# Designing a minibinder against cytochrome c

The target is cytochrome c from a Rhodobiaceae bacterium.

Target sequence: MRMKLSVAACLIALATAALAHQGASGVVKKRMELMKDTAQHMKSIAGMVSGKSELDTGSLTASAQTIAAHAGDIPDLFPEGSLHDPSEALPKIWEEWEDFTMLANDLSERAEQLAAVADDGASAADLQAAFGKVGETCKSCHTDFRLKKQ

Starting binder: MFDFSVFDDFEPDDEIDPEVLFESLRRYSEYASIDSAFVADAYEYLEKHGTQEDLDRLEEIVDEAYDYMGRF

Computed backbone of the complex, before any changes:
Amino acid sequence: MRMKLSVAACLIALATAALAHQGASGVVKKRMELMKDTAQHMKSIAGMVSGKSELDTGSLTASAQTIAAHAGDIPDLFPEGSLHDPSEALPKIWEEWEDFTMLANDLSERAEQLAAVADDGASAADLQAAFGKVGETCKSCHTDFRLKKQ
Amino acid sequence: MFDFSVFDDFEPDDEIDPEVLFESLRRYSEYASIDSAFVADAYEYLEKHGTQEDLDRLEEIVDEAYDYMGRF
């Protein structure tokens, strides 16, 4: 009975801790995965815009649309009280929620503009300018709302 | 607004030490950010005036910066 109860308590505790830890870290994990995927699309677009890789307007458009969709999801991924390791987010996010969500909306709009510019077959200069505005939004948000690298 | 100050300080015939370009990129990456116009100018400069080792290092720094951006 003790061994069965101890094994059941350990399994329940491990499952409860895993569910509670995954639940507490679940939204942090989701936003970190979203930011990672966003960064990979940014990198892909940057390679095309810099001439490092061949310009594929279809791929560029699709990547920009993905960034816009991710930006639209950002506010739902930062519920108050979701500051846990390994998150680099700052509590200032919830002190300045309107500014934070305005930057998320700006990112979505600028990424949609980049997608439209790419879909229309714009010049390299127009792509660079539109992509630059997307990057400026990333910097603005990370400057105010993210821990700086040591 | 992108920072073009490194390239603004130099005339077309001037040599830019690749380490100056790399340091500028590292300073931007401290804010989990990257200046895409600066990166494009750095690639163009090093393709004309740098070595393959310089280009490989530029690519490594850029890749690390984007990997860091994704850890929000």

Every structure here is computed, and every statement about binding comes from a prediction, not a measurement.

## Helix 2 and the two ends of the binder

The E30Q variant is about as likely to bind as the starting design, by the model. The binder's Glu30, in helix 2, makes a backbone-to-backbone hydrogen bond with the target's Lys149. Glutamine keeps that bond and adds packing against the target's Lys148. The charge seems to matter little, plausibly because the bond uses only main-chain atoms. The starting design remains the parent, the design to which new changes are made.

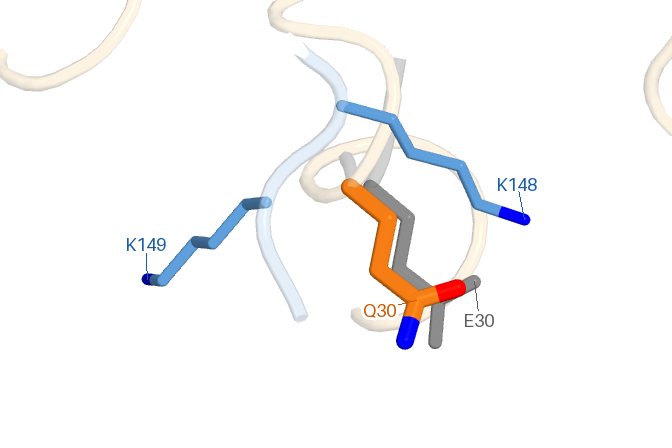
E30Q beside the target's Lys148 and Lys149, with the old side chain in gray, the new one in orange and target residues in blue. The close-ups each come from a single predicted structure, whose polar contacts are dashed; the description keeps to bonds found in a majority of the models.

With S36R, Y68L and F72M together, the model finds binding far less likely. In the parent, Ser36 of helix 3 rests on the target's Phe131, and Tyr68 of helix 4 lies against its Arg146 and Lys149. The binder's terminal Phe72 sits among the target's Met35, Phe78, Ala89, Ile93, His142, Phe145 and Arg146. The variant cannot be placed reliably, so no single change can be blamed, and all are discarded.

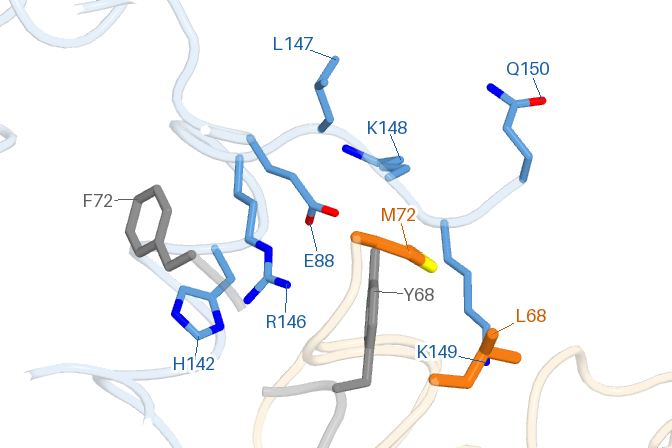
F72M and Y68L laid onto the parent's pose, near the target's Glu88, His142 and Arg146 through Gln150.

Combining F2G, Y31R and G70K makes the binder far less likely to bind, by the model. The parent's Phe2 only grazes the target's Glu136, Tyr31 leans on its Lys148, and Gly70 lies close to its Met32, Met35, Lys36 and Ala39. No dependable pose emerges. Crowding at position 70, or new positive charges near target lysines, could be responsible. The parent stays.

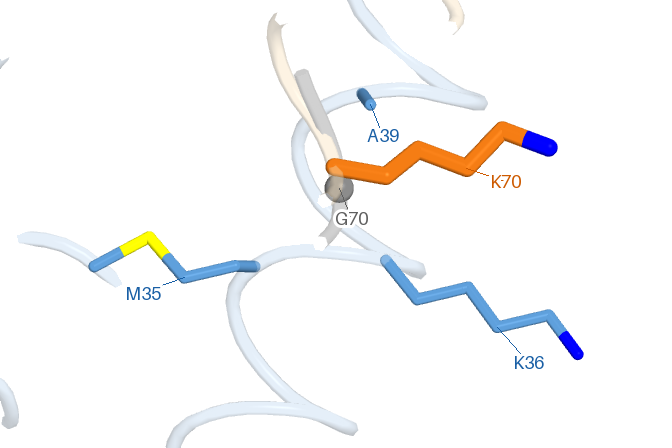
G70K next to the target's Met35, Lys36 and Ala39.

F2Y leaves the modelled likelihood of binding about the same. The binder's N-terminal loop trades a glancing contact with the target's Glu136 for an equally faint one with its Lys139. The added hydroxyl apparently has little to do this far out, and the change is not kept.

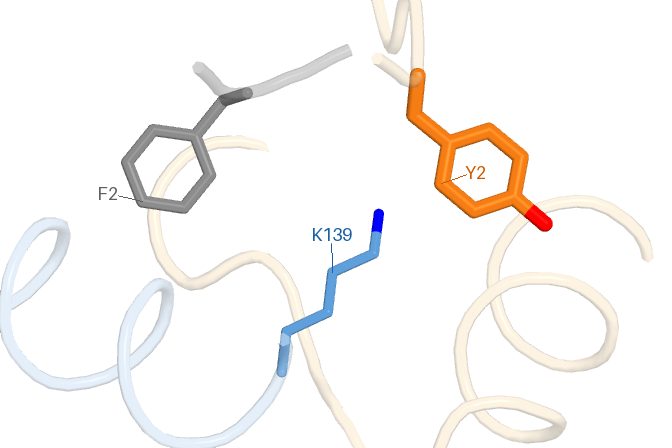
F2Y near the target's Lys139, with the old binder laid onto the new pose.

## Aromatic residues in helix 4 and the tail

Y66H is far less likely to bind, by the model. The binder's Tyr66 extends from helix 4 onto the target's Met42, Lys43 and Ala46, and with histidine the pose becomes uncertain. A smaller, more polar ring probably covers this largely nonpolar patch less well. Tyrosine stays.

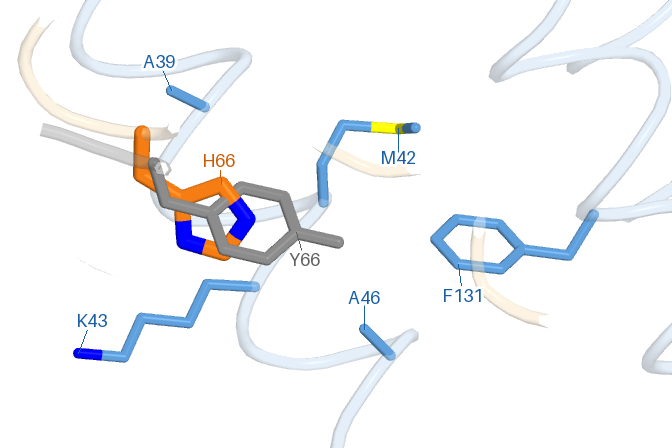
Y66H among the target's Ala39, Met42, Lys43, Ala46 and Phe131.

The model rates F72D less likely to bind than the parent. The binder's Phe72 fills the mostly hydrophobic pocket lined by the target's Met35, Phe78, Ile93 and Phe145, whereas the aspartate variant has no trustworthy placement. A short, charged side chain would be a poor substitute in such surroundings. The change is dropped.

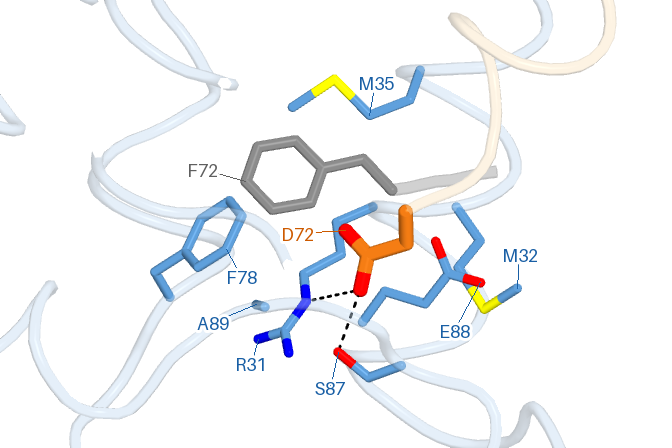
F72D with the target's Met32, Met35, Phe78 and Ser87 through Ala89.

## The loop between helices 2 and 3

A32S is more likely to bind, by the model. The binder's Ala32 packs against the target's His142 and Arg146 and hydrogen-bonds to the histidine through its backbone. Serine stays against His142 and hydrogen-bonds to both residues, suggesting that a small hydroxyl suits this polar spot.

Other contacts shift too. The binder's Tyr68 gains a hydrogen bond to Arg146, and its Arg71 meets the target's Glu88. Its Met69 moves from the target's Cys138 to Ala39 and loses a backbone bond to Arg146, while its Tyr31 leaves Lys148. This variant becomes the parent.

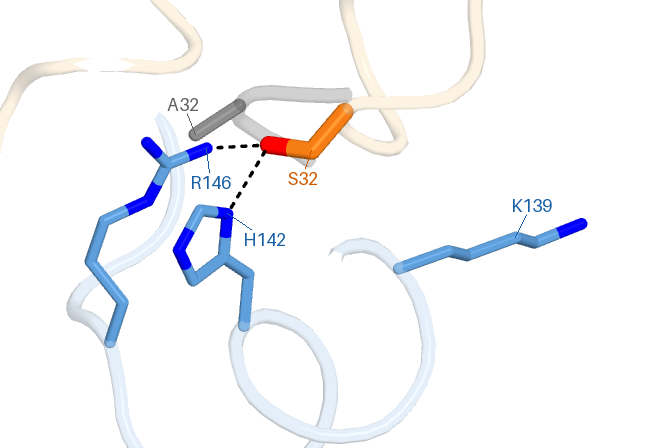
A32S beside the target's Lys139, His142 and Arg146.

Adding Y31D and S33F gives a variant the model considers more likely to bind. The binder's Tyr31 only brushes the target's Lys139, while aspartate packs against it and forms a salt bridge with the target's Lys148. The binder's position 33 touches Lys139 both before and after, but a phenyl ring offers more surface to the lysine's hydrocarbon stem. Either change could supply the gain, and both pass into the new parent.

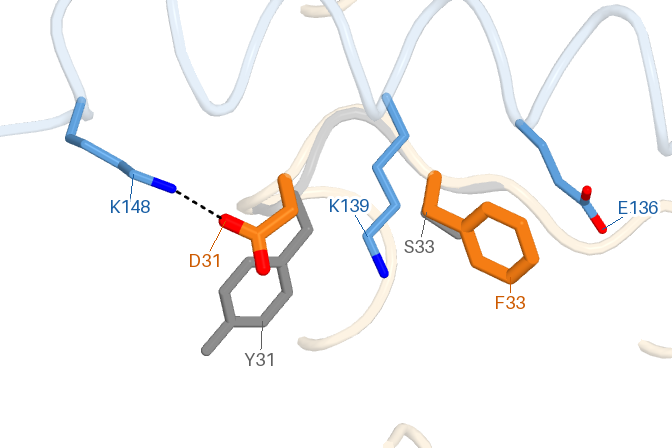
S33F and Y31D near the target's Glu136, Lys139 and Lys148.

## The tail, helix 4 and the neighboring loop

F72A makes binding less likely, by the model. In this parent, Phe72 fills its pocket while its backbone hydrogen-bonds to the target's Ser87, Glu88 and Ala89. Alanine touches the target's Met32 and Met35 and keeps the Glu88 bond, but no longer reaches Phe78, Ile93 or Phe145. The binder's Met69 regains its earlier contacts, and its Tyr68 loses a hydrogen bond to the target's Arg146. Since alanine brings no charge, the lost bulk seems costly in itself. Phenylalanine is retained.

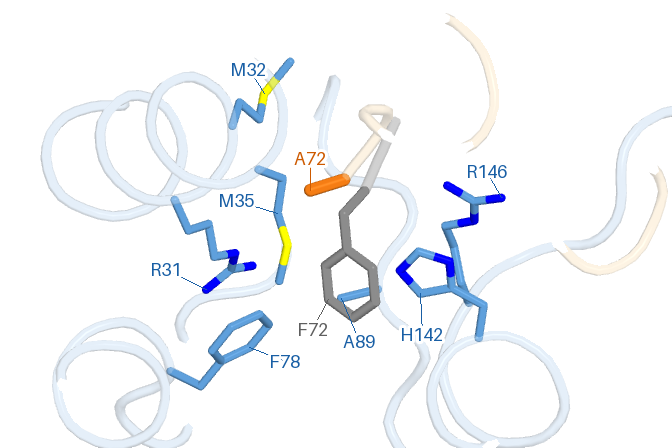
F72A amid the target's Met32, Met35, Phe78, Ala89, His142 and Arg146.

The variant carrying F33L and G70N is far less likely to bind, by the model. The parent's Phe33 lies on the target's Lys139, and its Gly70 now makes a backbone hydrogen bond with the target's Lys36. The variant has no reliable pose. Both replacements of Gly70 have accompanied large drops, hinting at a tight fit, but neither is tested alone. The parent is unchanged.

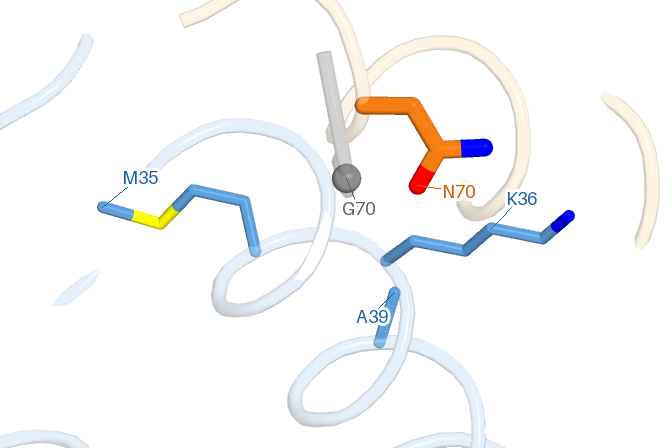
G70N alongside the target's Met35, Lys36 and Ala39.

With M69L, the model finds the binder more likely to bind. Both side chains reach from helix 4 to the target's Ala39 and Met42. Elsewhere, the binder's Asp31 stops packing on the target's Lys139, and its Tyr68 loses a hydrogen bond to Arg146. These contacts do not explain the gain, though leucine's lower flexibility and good fit in helices may contribute. The variant becomes the parent.

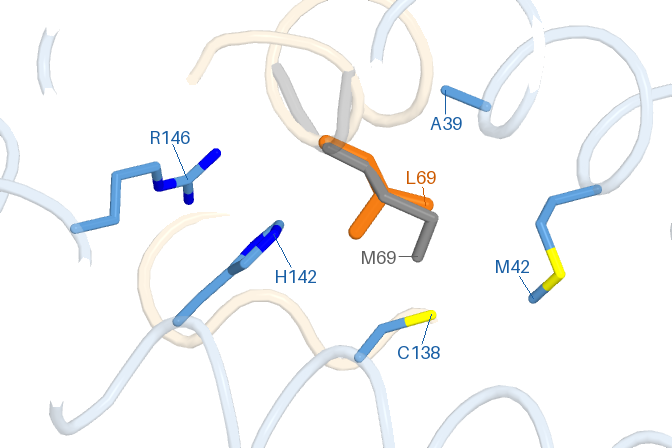
M69L with the target's Ala39, Met42, Cys138, His142 and Arg146.

F72A, now made on the Leu69 parent, is less likely to bind by the model. Once more the ring's broad packing shrinks to contacts with the target's Met32 and Met35. The binder's Leu69 gains a backbone bond to the target's Arg146, while its Glu59 stops packing on the target's Lys52. Nothing appears to make up for the vacated pocket, and Phe72 stays.

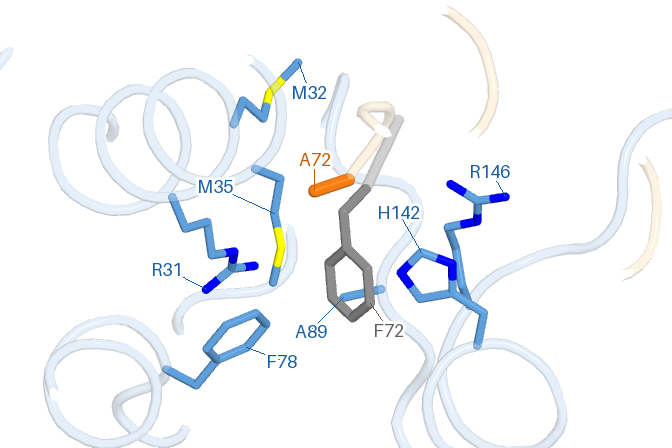
F72A on the Leu69 parent, near the target's Met32, Met35, Phe78 and His142.

By the model, Y66R is far less likely to bind. The binder's tyrosine covers the target's Met42, Lys43 and Ala46, but the arginine variant cannot be positioned with confidence. Arginine could be repelled by Lys43. Because histidine also fares badly, the likelier shared cause is the loss of a large, mostly nonpolar ring. The change is set aside.

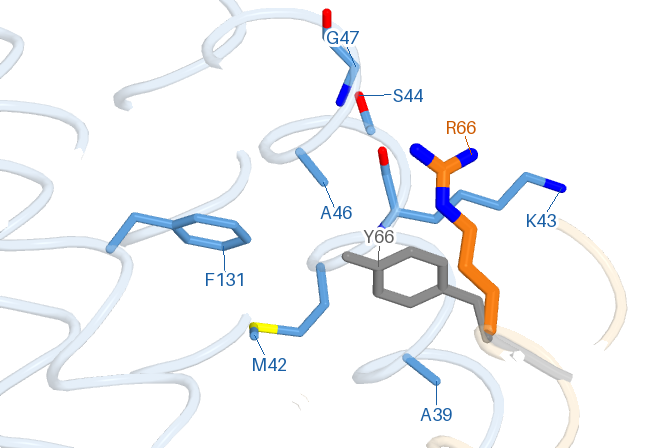
Y66R laid onto the parent's pose, by the target's Met42, Lys43, Ala46 and Phe131.

## Helix 3 and the surrounding contacts

The S36I variant is more likely to bind, by the model. The binder's Ser36 touches only the target's Phe131, whereas isoleucine also reaches its Ala46, Val49 and Gln128. A branched hydrocarbon appears to fill a nonpolar space between target helices that serine leaves open.

In helix 4, the binder's Asp67 gains a hydrogen bond to the target's Gln40 and a salt bridge with its Lys43. The binder's Asp63 exchanges its own bridge to that lysine for packing, and Leu69 leaves the target's Ala39. The variant is adopted as the parent.

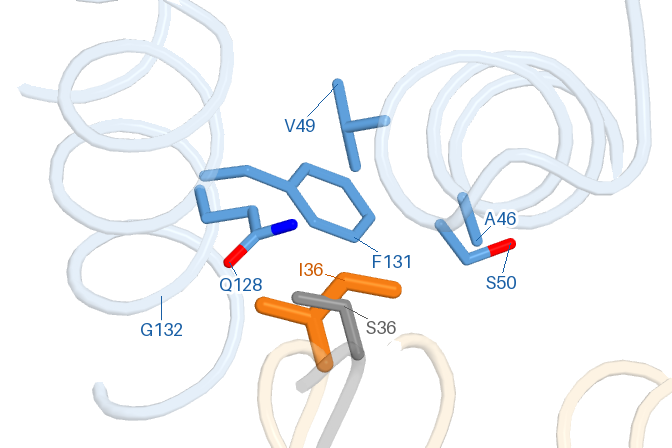
S36I among the target's Ala46, Val49, Ser50, Gln128 and Phe131.

Together, R71K and F72D leave the binder far less likely to bind, by the model. Lysine preserves Arg71's salt bridge with the target's Glu88 but loses its backbone bond to the target's Arg146, which the binder's Leu69 now bonds to instead. Aspartate hydrogen-bonds to the target's Ser87 and gives up all of Phe72's packing. F72D is unfavorable alone in the starting design, so it probably contributes, while the lysine's share is unknown. Neither is kept.

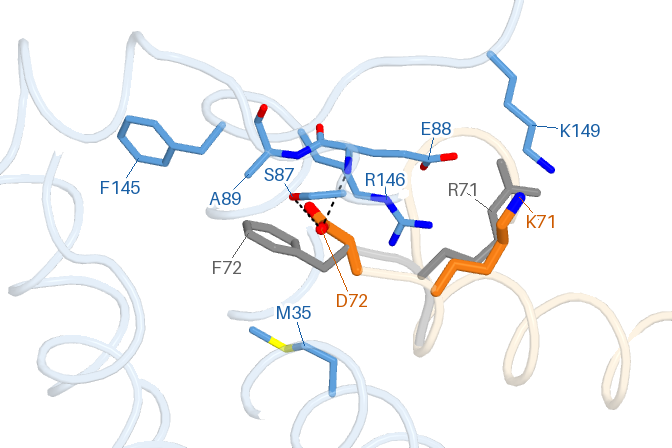
F72D and R71K near the target's Met35, Ser87, Glu88, Phe145 and Arg146.

E59D, V62I and Y68R, all in helix 4, make a variant that the model judges more likely to bind. Asp59 keeps the salt bridge to the target's Lys52 without glutamate's packing. Neither valine nor isoleucine at position 62 has a lasting target contact. Arg68 retains the backbone bond to the target's Arg146 but loses tyrosine's packing on Arg146 and Lys149.

The salt bridge with the target's Lys43 returns from the binder's Asp67 to its Asp63, and its Arg71 comes near the like-charged Arg146. The contacts offer no clear reason for the gain, and no change is isolated. All three enter the parent.

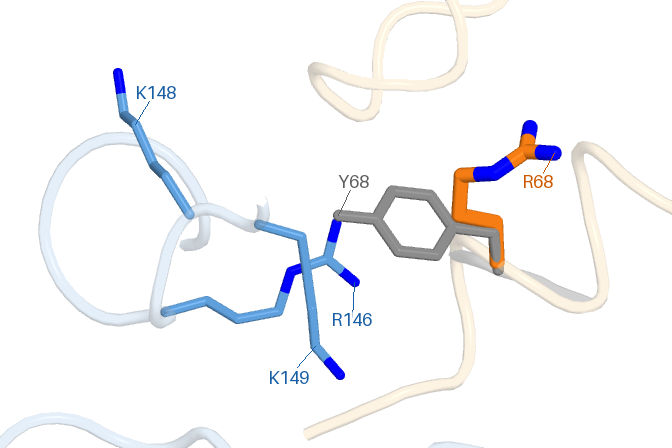
Y68R beside the target's Arg146, Lys148 and Lys149.

F33I is less likely to bind, by the model. Where the binder's phenylalanine rests on the target's Lys139, isoleucine hardly reaches it. The neighboring Ser32 loses its packing and hydrogen bond with the target's His142, which the binder's Leu69 now touches, and its Asp67 loses the bond to the target's Gln40. The ring may therefore help hold the loop in position. Phe33 stays.

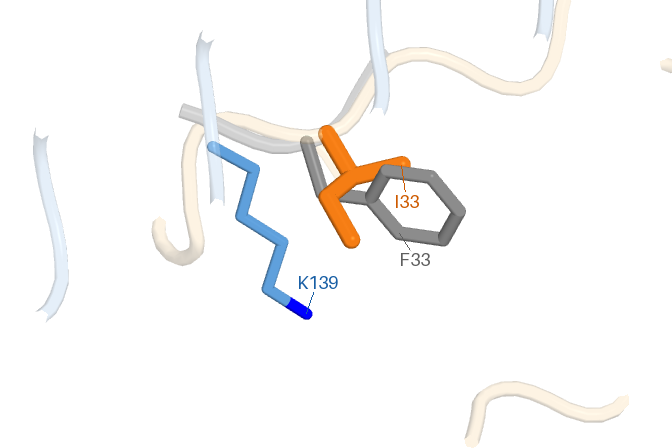
F33I next to the target's Lys139.

## What the target wants from a binder

The best design carries Y31D, A32S, S33F, S36I, E59D, V62I, Y68R and M69L. By the model, it is far more likely to bind than the starting design, and its interface is confidently predicted.

Final binder: MFDFSVFDDFEPDDEIDPEVLFESLRRYSEDSFIDIAFVADAYEYLEKHGTQEDLDRLDEIIDEAYDRLGRF

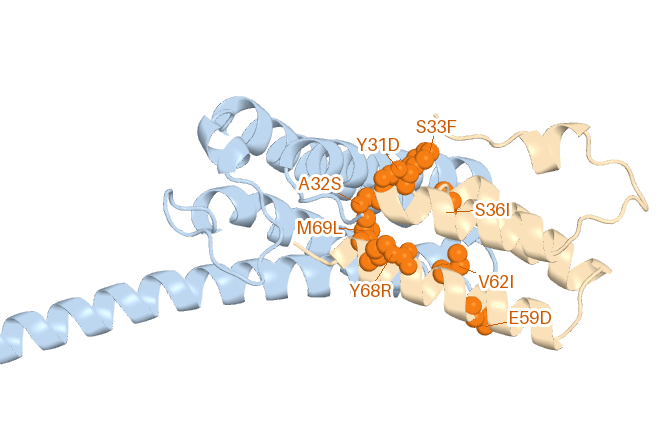
The final complex, with the target in pale blue, the binder in pale orange and side chains that differ from the start as orange spheres.

The predictions favor large aromatic anchors and well-fitted hydrophobic side chains. The binder's Phe72 fills the pocket around the target's Met35, Phe78, Ile93 and Phe145, and its Tyr66 covers the target's Met42, Lys43 and Ala46. Isoleucine is preferred to serine at binder position 36, facing the target's Val49 and Phe131, and leucine to methionine at 69, against Met42. In the binder's loop, the model favors a small hydroxyl at 32 for the target's His142 and Arg146, and a ring at 33 over its Lys139.

Charge pairs complete the predicted interface: the binder's Asp59, Asp63 and Arg71 meet the target's Lys52, Lys43 and Glu88, respectively, although their individual worth is untested. Binder positions 2 and 30 tolerate the conservative changes tried.

The predictions argue against alanine or aspartate at binder position 72, histidine or arginine at 66, and isoleucine at 33. Keeping glycine at 70 also looks prudent, though that evidence comes only from combined changes.